# Changing a minibinder against a YgiT-type zinc finger protein

The starting design is a 71-residue minibinder that lays its β-sheet against a mostly helical patch of a YgiT-type zinc finger protein from Paenibacillus. Every structure and binding effect here is computed, not measured.

Target: MYTRCICDHYMDITVRTVVHARTIHIHRVPVVTCVSCGRSELLTFVKKDVAALIHSRMDMIAENPLALGKAPLHVSFDEQNELASVIASLLDEEESDDMLSRLECRIAERVNQLLDLYLFARTCNDKLWMDELQCRLKQISGFSFESYRVKIS

Starting binder: QLFSATGRYELTESFKAEAKGREFEVYIFRSKSPANPLAFATLIDSEGNLYMLVGNDDDIRKIIKEFLRSL

Predicted starting complex, target first:
């Protein structure tokens, strides 16, 4: 049960920019906000992936400090993560009705596409591609909205 | 382009499993078509490692059990 589930109120899913150390701007990161208490935090399912992206980009800065100059590094998280890609794409649409139902459908579609590609990569004996597809499946498979549907019970 | 035109698989089961003191979240995706009885199992351990198992719809639970015993 998520913290806002204790408040027995709906959570709102949006995207926001995460700024780390004033040097890395990570755009279109999924966040949840309780509509009643106003608390906001990263979608739990993507927390480790966001942290990994920050560490990777900090390592790049440390290896080449002069190459970046003083300008911040910008990264689009929806280009790095399958769940974020689906959420951001859905939020770009102007429709607001049945948001959670539409998101469930889009996630199922994305998982199906990745599974089809996994079978194809296996047929090709392309182990690097299979490993990439497993990583992408990890980013999105297992996500559940039930922890965010507090009122249903 | 990576899209499937029809969504040939559905999530039919999710459950927790335990082996050798390790806990796994297990997800089984099964073909919607009786003529193509494929199934996929994704297993995610507490360290975040993902394992993919592929097999026949009838055999996928047996394949999962054999995998867990082989750890």
């Amino acid at each position: 049960m998520y913290t806002r589930c204790i408040c027995d109120h709906y959570m709102d899913i949006t995207v926001r920019t995460v700024v780390h150390a004033r040097t890395i701007h990570i755009h279109r990161v999924p966040v949840v906000t309780c509509v009643s208490c106003g608390r906001s935090e990263l979608l739990t399912f993507v927390k480790k992936d966001v942290a990994a992206l920050i560490h990777s980009r900090m390592d790049m800065i440390a290896e080449n400090p002069l190459a970046l100059g003083k300008a911040p590094l910008h990264v689009s998280f929806d280009e790095q993560n399958e769940l974020a890609s689906v959420i951001a794409s859905l939020l770009d649409e102007e429709e607001s009705d049945d948001m959670l139902s539409r998101l469930e459908c889009r996630i199922a579609e994305r998982v199906n596409q990745l599974l089809d590609l996994y079978l194809f990569a296996r047929t090709c004996n392309d182990k690097l591609w299979m490993d990439e597809l497993q990583c992408r499946l990890k980013q999105i498979s297992g996500f559940s909205f039930e922890s965010y549907r507090v009122k249903i019970s | 382009q990576l899209f499937s035109a029809t969504g040939r698989y559905e999530l039919t089961e999710s459950f927790k499993a335990e082996a050798k003191g390790r806990e796994f979240e297990v997800y089984i995706f099964r073909s919607k078509s009786p003529a193509n009885p494929l199934a996929f199992a994704t297993l995610i351990d507490s360290e975040g490692n993902l394992y993919m198992l592929v097999g026949n719809d009838d055999d996928i639970r047996k394949i999962i059990k054999e995998f867990l015993r082989s750890l």

The binder's Arg8 and Tyr9 make polar bonds with the target's Asn112 and Asp116. Its Phe29, Leu38 and Phe40 cover target Val111, Leu115 and Leu119. Along strand 4, its Leu50, Met52 and Val54 meet target Tyr118, Arg122, Gln134 and Lys138. Each step changes the running best, initially this design.

## Step 1: Tyr9 to Val, Phe40 to Gln

Q: What follows from replacing these aromatics on strands 1 and 3?

A: The variant is inferior by the score and is dropped. Both rings lay against target Leu115, and Tyr9 hydrogen-bonded to Asp116. No reliable pose emerges, perhaps because smaller or polar replacements cover that leucine poorly.

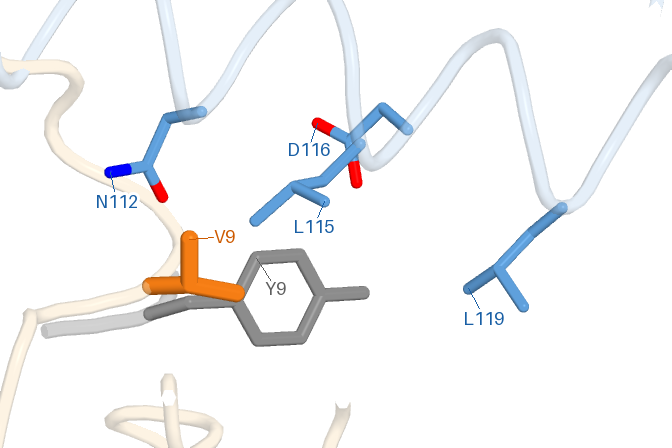
Tyr9 to Val overlaid on the earlier pose near Asn112, Leu115 and Asp116, with the old side chain gray, the new orange and target residues blue. These views use one predicted model apiece and draw its polar contacts as dashes; the text goes by what most predictions agree on, which may be fewer bonds.

## Step 2: Arg61 to Leu

Q: Does removing this charge from helix 1 matter?

A: The prediction is about level, so Arg61 stays. Neither side chain makes lasting contact with the target.

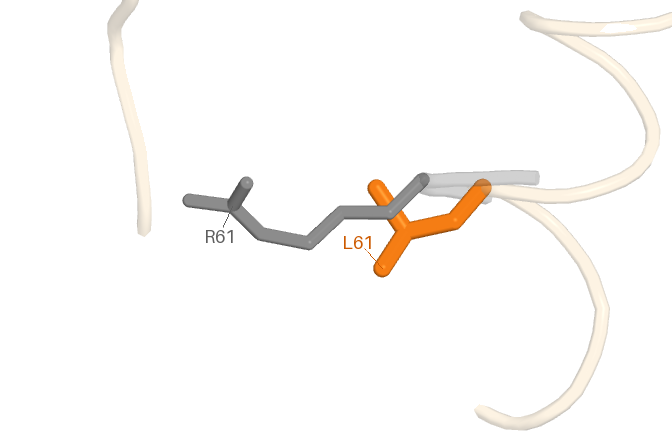
Arg61 to Leu, with no target residue close enough to draw.

## Step 3: Phe3 to Leu, Tyr9 to Ile

Q: How do aliphatic residues fare in this loop and strand 1?

A: They come out behind and are discarded. Phe3 had no stable target contact, so suspicion falls on Ile9, which cannot replace tyrosine's side-chain hydrogen bond to target Asp116. The variant's placement is uncertain.

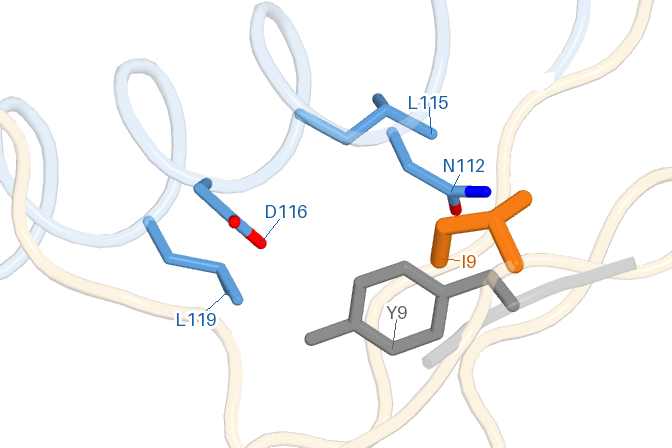
Tyr9 to Ile beside target Asn112, Leu115 and Asp116.

## Step 4: Tyr9 to Asp, Leu50 to Ile

Q: What do an acid on strand 1 and an isomer on strand 4 do?

A: By the score, the pair is inferior and is not kept. Asp9 may repel target Asp116, while Ile50 may fit Gln134 and Lys138 less well than leucine did. No dependable pose is available to check.

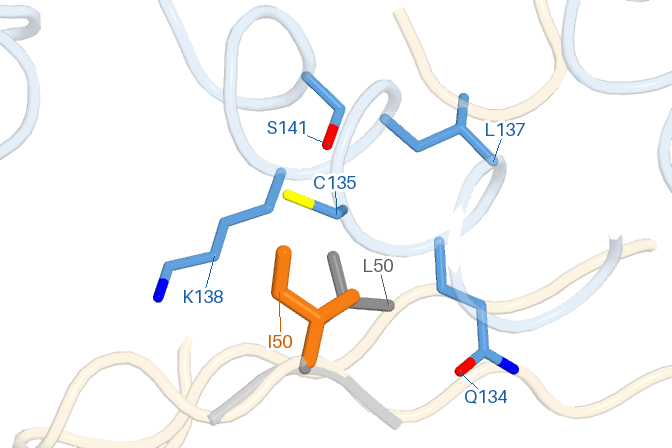
Leu50 to Ile overlaid on the earlier pose near target Gln134, Leu137 and Lys138.

## Step 5: Met52 to Phe

Q: How does a ring fare here on strand 4?

A: It comes out behind, so Met52 stays. Methionine nestled against target Tyr118 and Gln134. The model cannot place the variant with confidence, and the rigid ring may be too bulky.

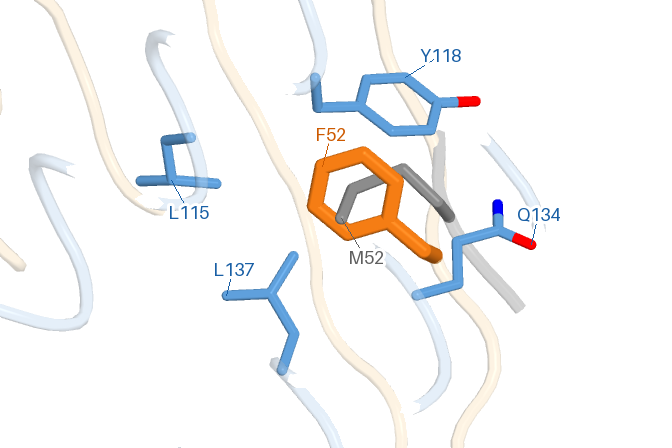
Met52 to Phe beside target Tyr118 and Gln134.

## Step 6: Tyr9 to Trp, Phe29 to Tyr

Q: What happens when these aromatics on strands 1 and 2 grow?

A: The design comes out ahead in the prediction and becomes the running best. Trp9 preserves the hydrogen bonds to target Asn112 and Asp116 and the contact with Leu115, and also reaches Leu119. Tyr29 covers Val111 and Leu115 as phenylalanine did. Binder Ile44 gains contact with Ser141, while Gly48 loses its backbone bond to Lys138. The broader indole plausibly helps, though this step cannot separate the changes.

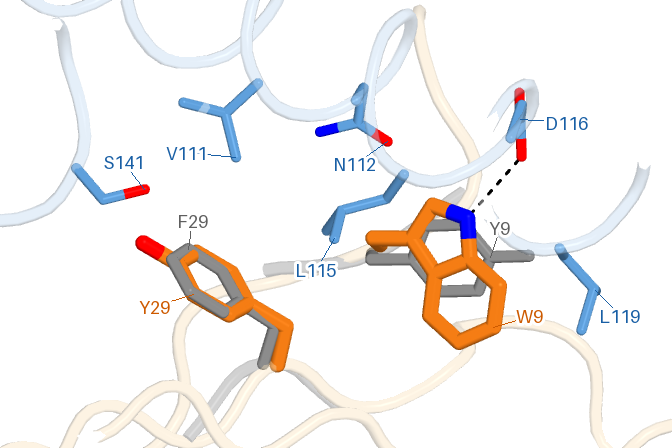
Tyr9 to Trp and Phe29 to Tyr around target Val111, Asn112, Leu115, Asp116 and Leu119.

## Step 7: Phe40 to Trp, Ile44 to Phe

Q: What does extra bulk on strand 3 do?

A: The variant is far inferior by the score and is dropped. Phe40 rested against target Leu115, Tyr118 and Leu119, and Ile44 against Ser141. With the pose now uncertain, crowding at either site is a possible cause.

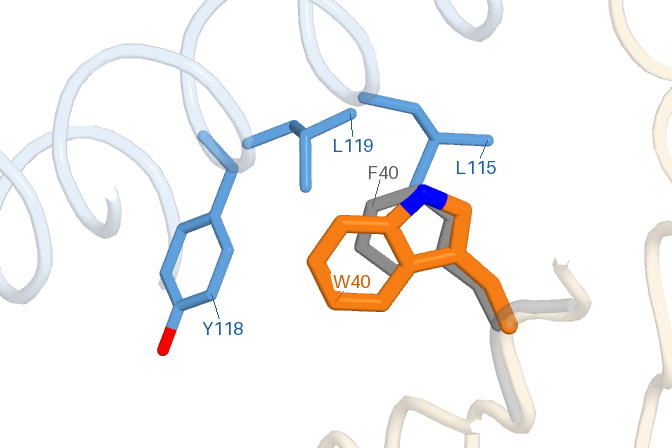
Phe40 to Trp beside target Leu115, Tyr118 and Leu119.

## Step 8: Ile44 to Tyr

Q: How does a ring at position 44 fare alone?

A: It comes out behind, with no trustworthy pose, and Ile44 remains. Together with step 7, this suggests limited room beside target Ser141.

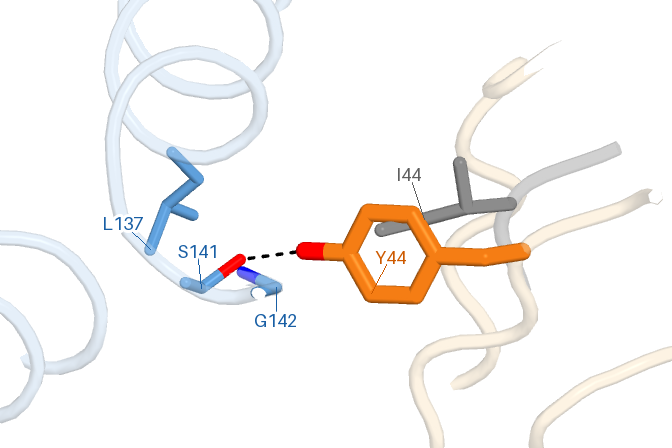
Ile44 to Tyr near target Leu137, Ser141 and Gly142.

## Step 9: Thr42 to Leu

Q: What does exchanging this polar strand 3 residue for a nonpolar one do?

A: The design comes out far ahead and becomes the running best. Threonine made no persistent target contact, whereas leucine grazes Leu115, Leu137 and Ser141. It may fill a hydrophobic gap, but such light contacts do not explain so large a gain.

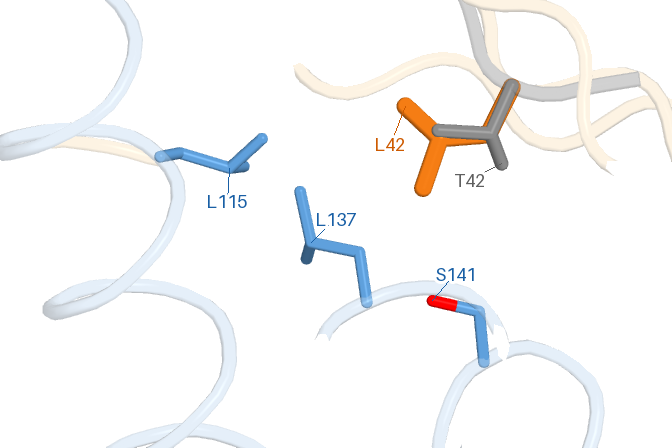
Thr42 to Leu near target Leu115, Leu137 and Ser141.

## Step 10: Arg8 to Met, Met52 to Gly

Q: What follows from removing a loop charge and a strand 4 side chain?

A: The variant falls far behind and is discarded. Met8 cannot form arginine's salt bridge with target Asp116, and Gly52 has no side chain to meet Tyr118, Gln134 and Leu137. Either loss could explain why no convincing pose appears.

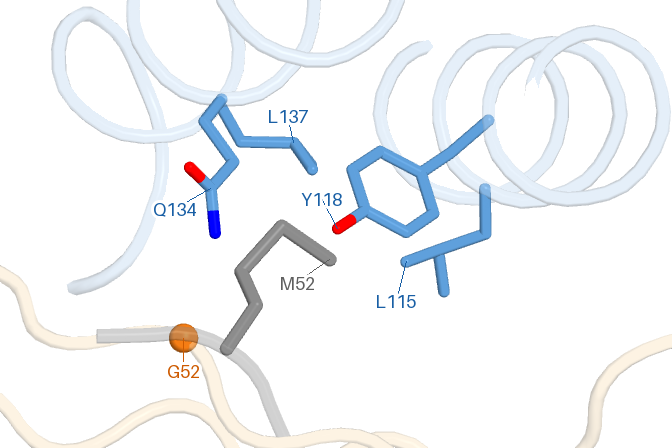
Met52 to Gly beside target Tyr118, Gln134 and Leu137.

## Step 11: Asn49 to Glu, Met52 to Val

Q: How do an acid and a branched residue fare on strand 4?

A: The pair is superior by the score and gives the new running best. Asn49 only brushed target Lys138, but Glu49 forms a salt bridge with it. Val52 keeps Tyr118 and Gln134 while releasing Leu137, and binder Val54 picks up Arg122. Both charge pairing and valine's preference for strands could contribute.

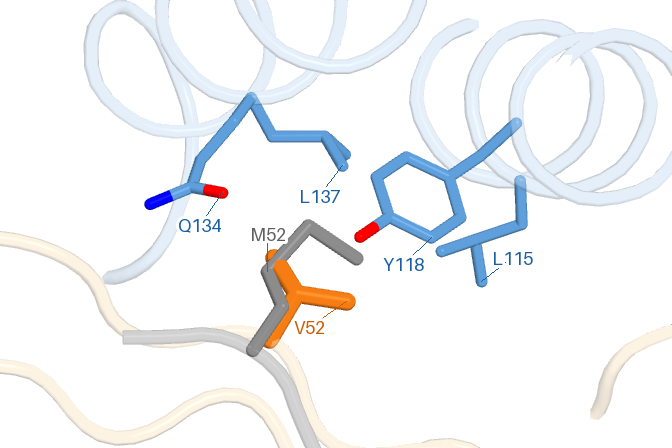
Met52 to Val beside target Tyr118, Gln134 and Leu137.

## Step 12: Leu42 to Ala, Ile44 to Ala

Q: What does trimming these strand 3 side chains do?

A: The prediction puts the variant far behind, and it is dropped. Neither alanine holds the target, so these positions lose Leu115, Leu137 and Ser141. Binder Val52 gains backbone bonds to Tyr118 and Gln134, but Glu49's salt bridge and Phe40's contact with Tyr118 disappear. The larger side chains probably help seat the sheet.

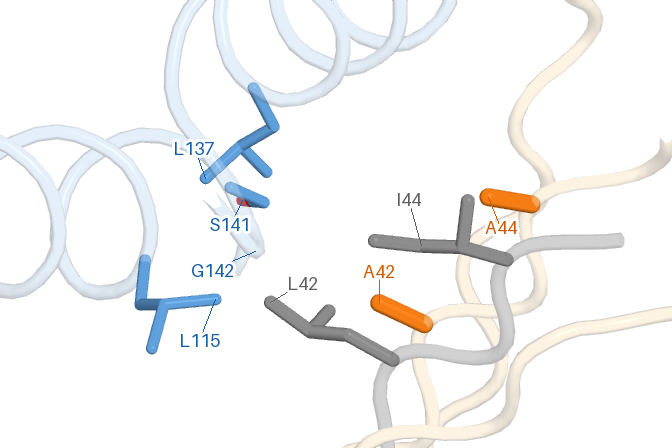
Leu42 to Ala and Ile44 to Ala near target Leu115, Leu137 and Ser141.

## Step 13: Asp57 to Ser

Q: Does this acid on helix 1 matter?

A: The score is essentially unchanged, and Asp57 stays. Neither residue engages the target, though binder Val54 gains contact with Tyr118.

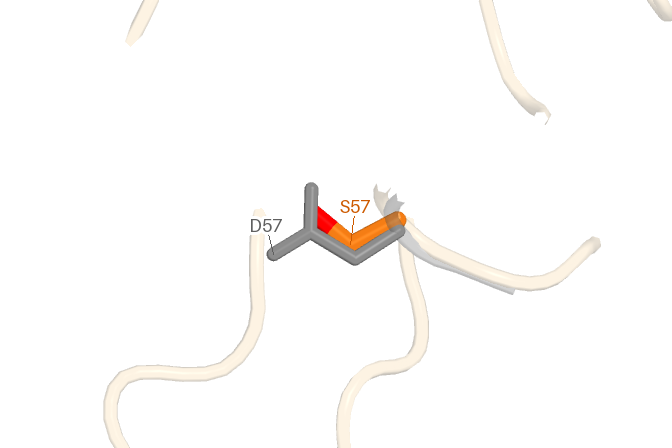
Asp57 to Ser, with no target residue close enough to draw.

## Step 14: Leu38 to Ile, Arg61 to Leu

Q: What do these changes on strand 3 and helix 1 do?

A: The designs come out about even, so neither change is kept. Ile38 meets target Leu119 as leucine did, and position 61 still has no steady partner.

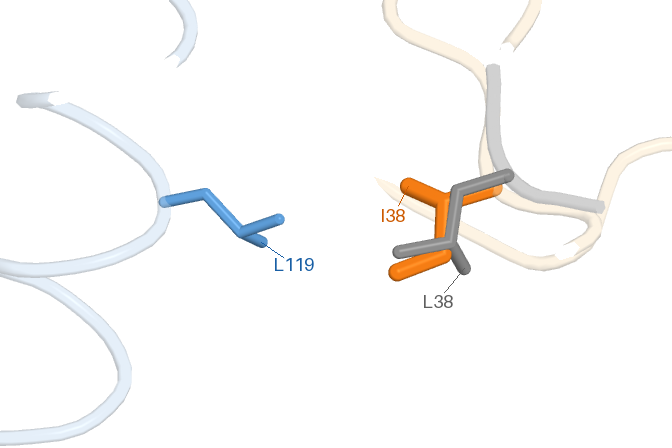
Leu38 to Ile beside target Leu119.

## Step 15: Arg22 to Met, Asn36 to Glu

Q: Does altering charge on strand 2 and a loop matter?

A: The prediction is roughly a tie, and the running best stands. Neither position holds the target before or after.

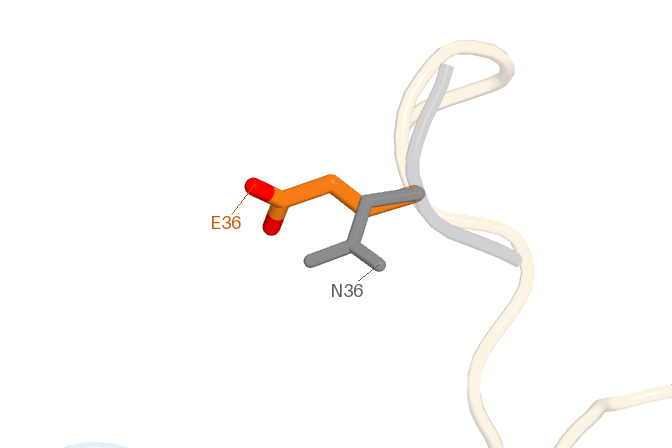
Asn36 to Glu, with no target residue close enough to draw.

## Step 16: Trp9 to His

Q: How does a smaller ring fare on strand 1?

A: It is inferior by the score, so Trp9 stays. Histidine retains the bonds to target Asn112 and Asp116 and touches Leu115, but misses Leu119. Binder Phe40 also loses Tyr118, which Val54 gains, and Glu47 loses its bond to Lys48. Tryptophan's nonpolar surface seems to matter beyond its hydrogen bonding.

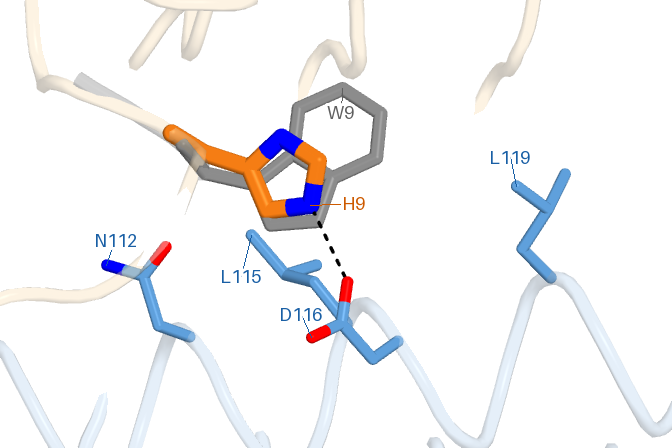
Trp9 to His beside target Asn112, Leu115, Asp116 and Leu119.

## Step 17: Gly48 to Glu, Leu50 to Trp

Q: What do added charge and bulk on strand 4 do?

A: The variant comes out far behind and is discarded. Gly48 only skimmed target Lys138, while Glu48 forms salt bridges with it and target Lys48. Trp50 keeps leucine's contacts with Gln134, Leu137 and Lys138 and adds Ser141. However, binder Ile44, Glu47 and Glu49 lose their holds on Ser141, Lys48 and Lys138, respectively. The new residues may displace their neighbours, although contacts alone leave the size of the drop unexplained.

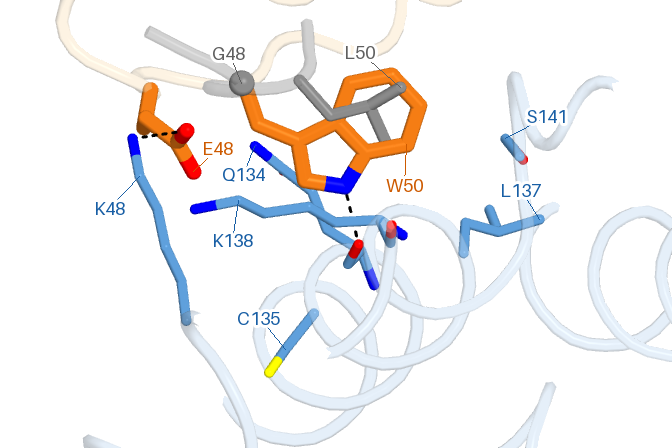
Gly48 to Glu and Leu50 to Trp near target Lys48, Gln134, Lys138 and Ser141.

## The final design

The overall best comes from step 11 and carries Trp9, Tyr29, Leu42, Glu49 and Val52. It is far superior to the start by the score, with a confidently predicted interface.

Final binder: QLFSATGRWELTESFKAEAKGREFEVYIYRSKSPANPLAFALLIDSEGELYVLVGNDDDIRKIIKEFLRSL

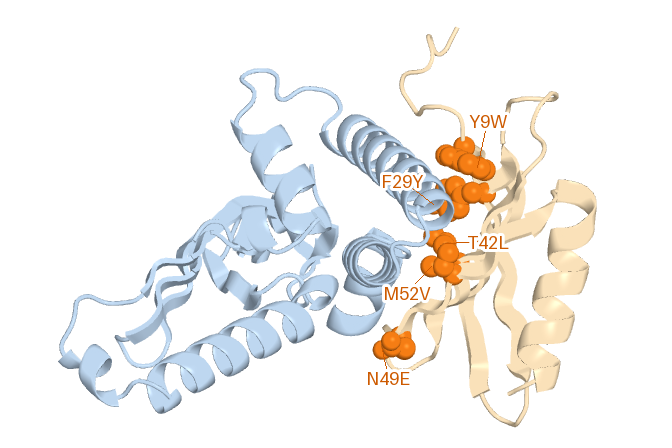
The final complex, with the target pale blue, the binder pale orange and the changed side chains as orange spheres.

## What this target wants

The predictions favor nonpolar cover over the target's Val111, Leu115, Tyr118 and Leu119, supplied by the binder's Trp9, Tyr29, Phe40 and a leucine or isoleucine at 38. Position 9 does best as a broad aromatic that can hydrogen-bond to target Asp116, which also pairs with binder Arg8.

Toward the target's Gln134, Leu137 and Ser141, they favor medium aliphatic side chains: Leu42, Ile44, Leu50 and Val52. Binder Glu49 complements target Lys138, though it was tested only alongside Val52.

The changes to avoid, some seen only in pairs, are small or acidic residues at 9, rings at 44, 50 or 52, tryptophan or glutamine at 40, glutamate at 48, loss of Arg8, and stripping back 42, 44 or 52 to alanine or glycine as tried here. The changes at 22, 36, 57 and 61 make little predicted difference.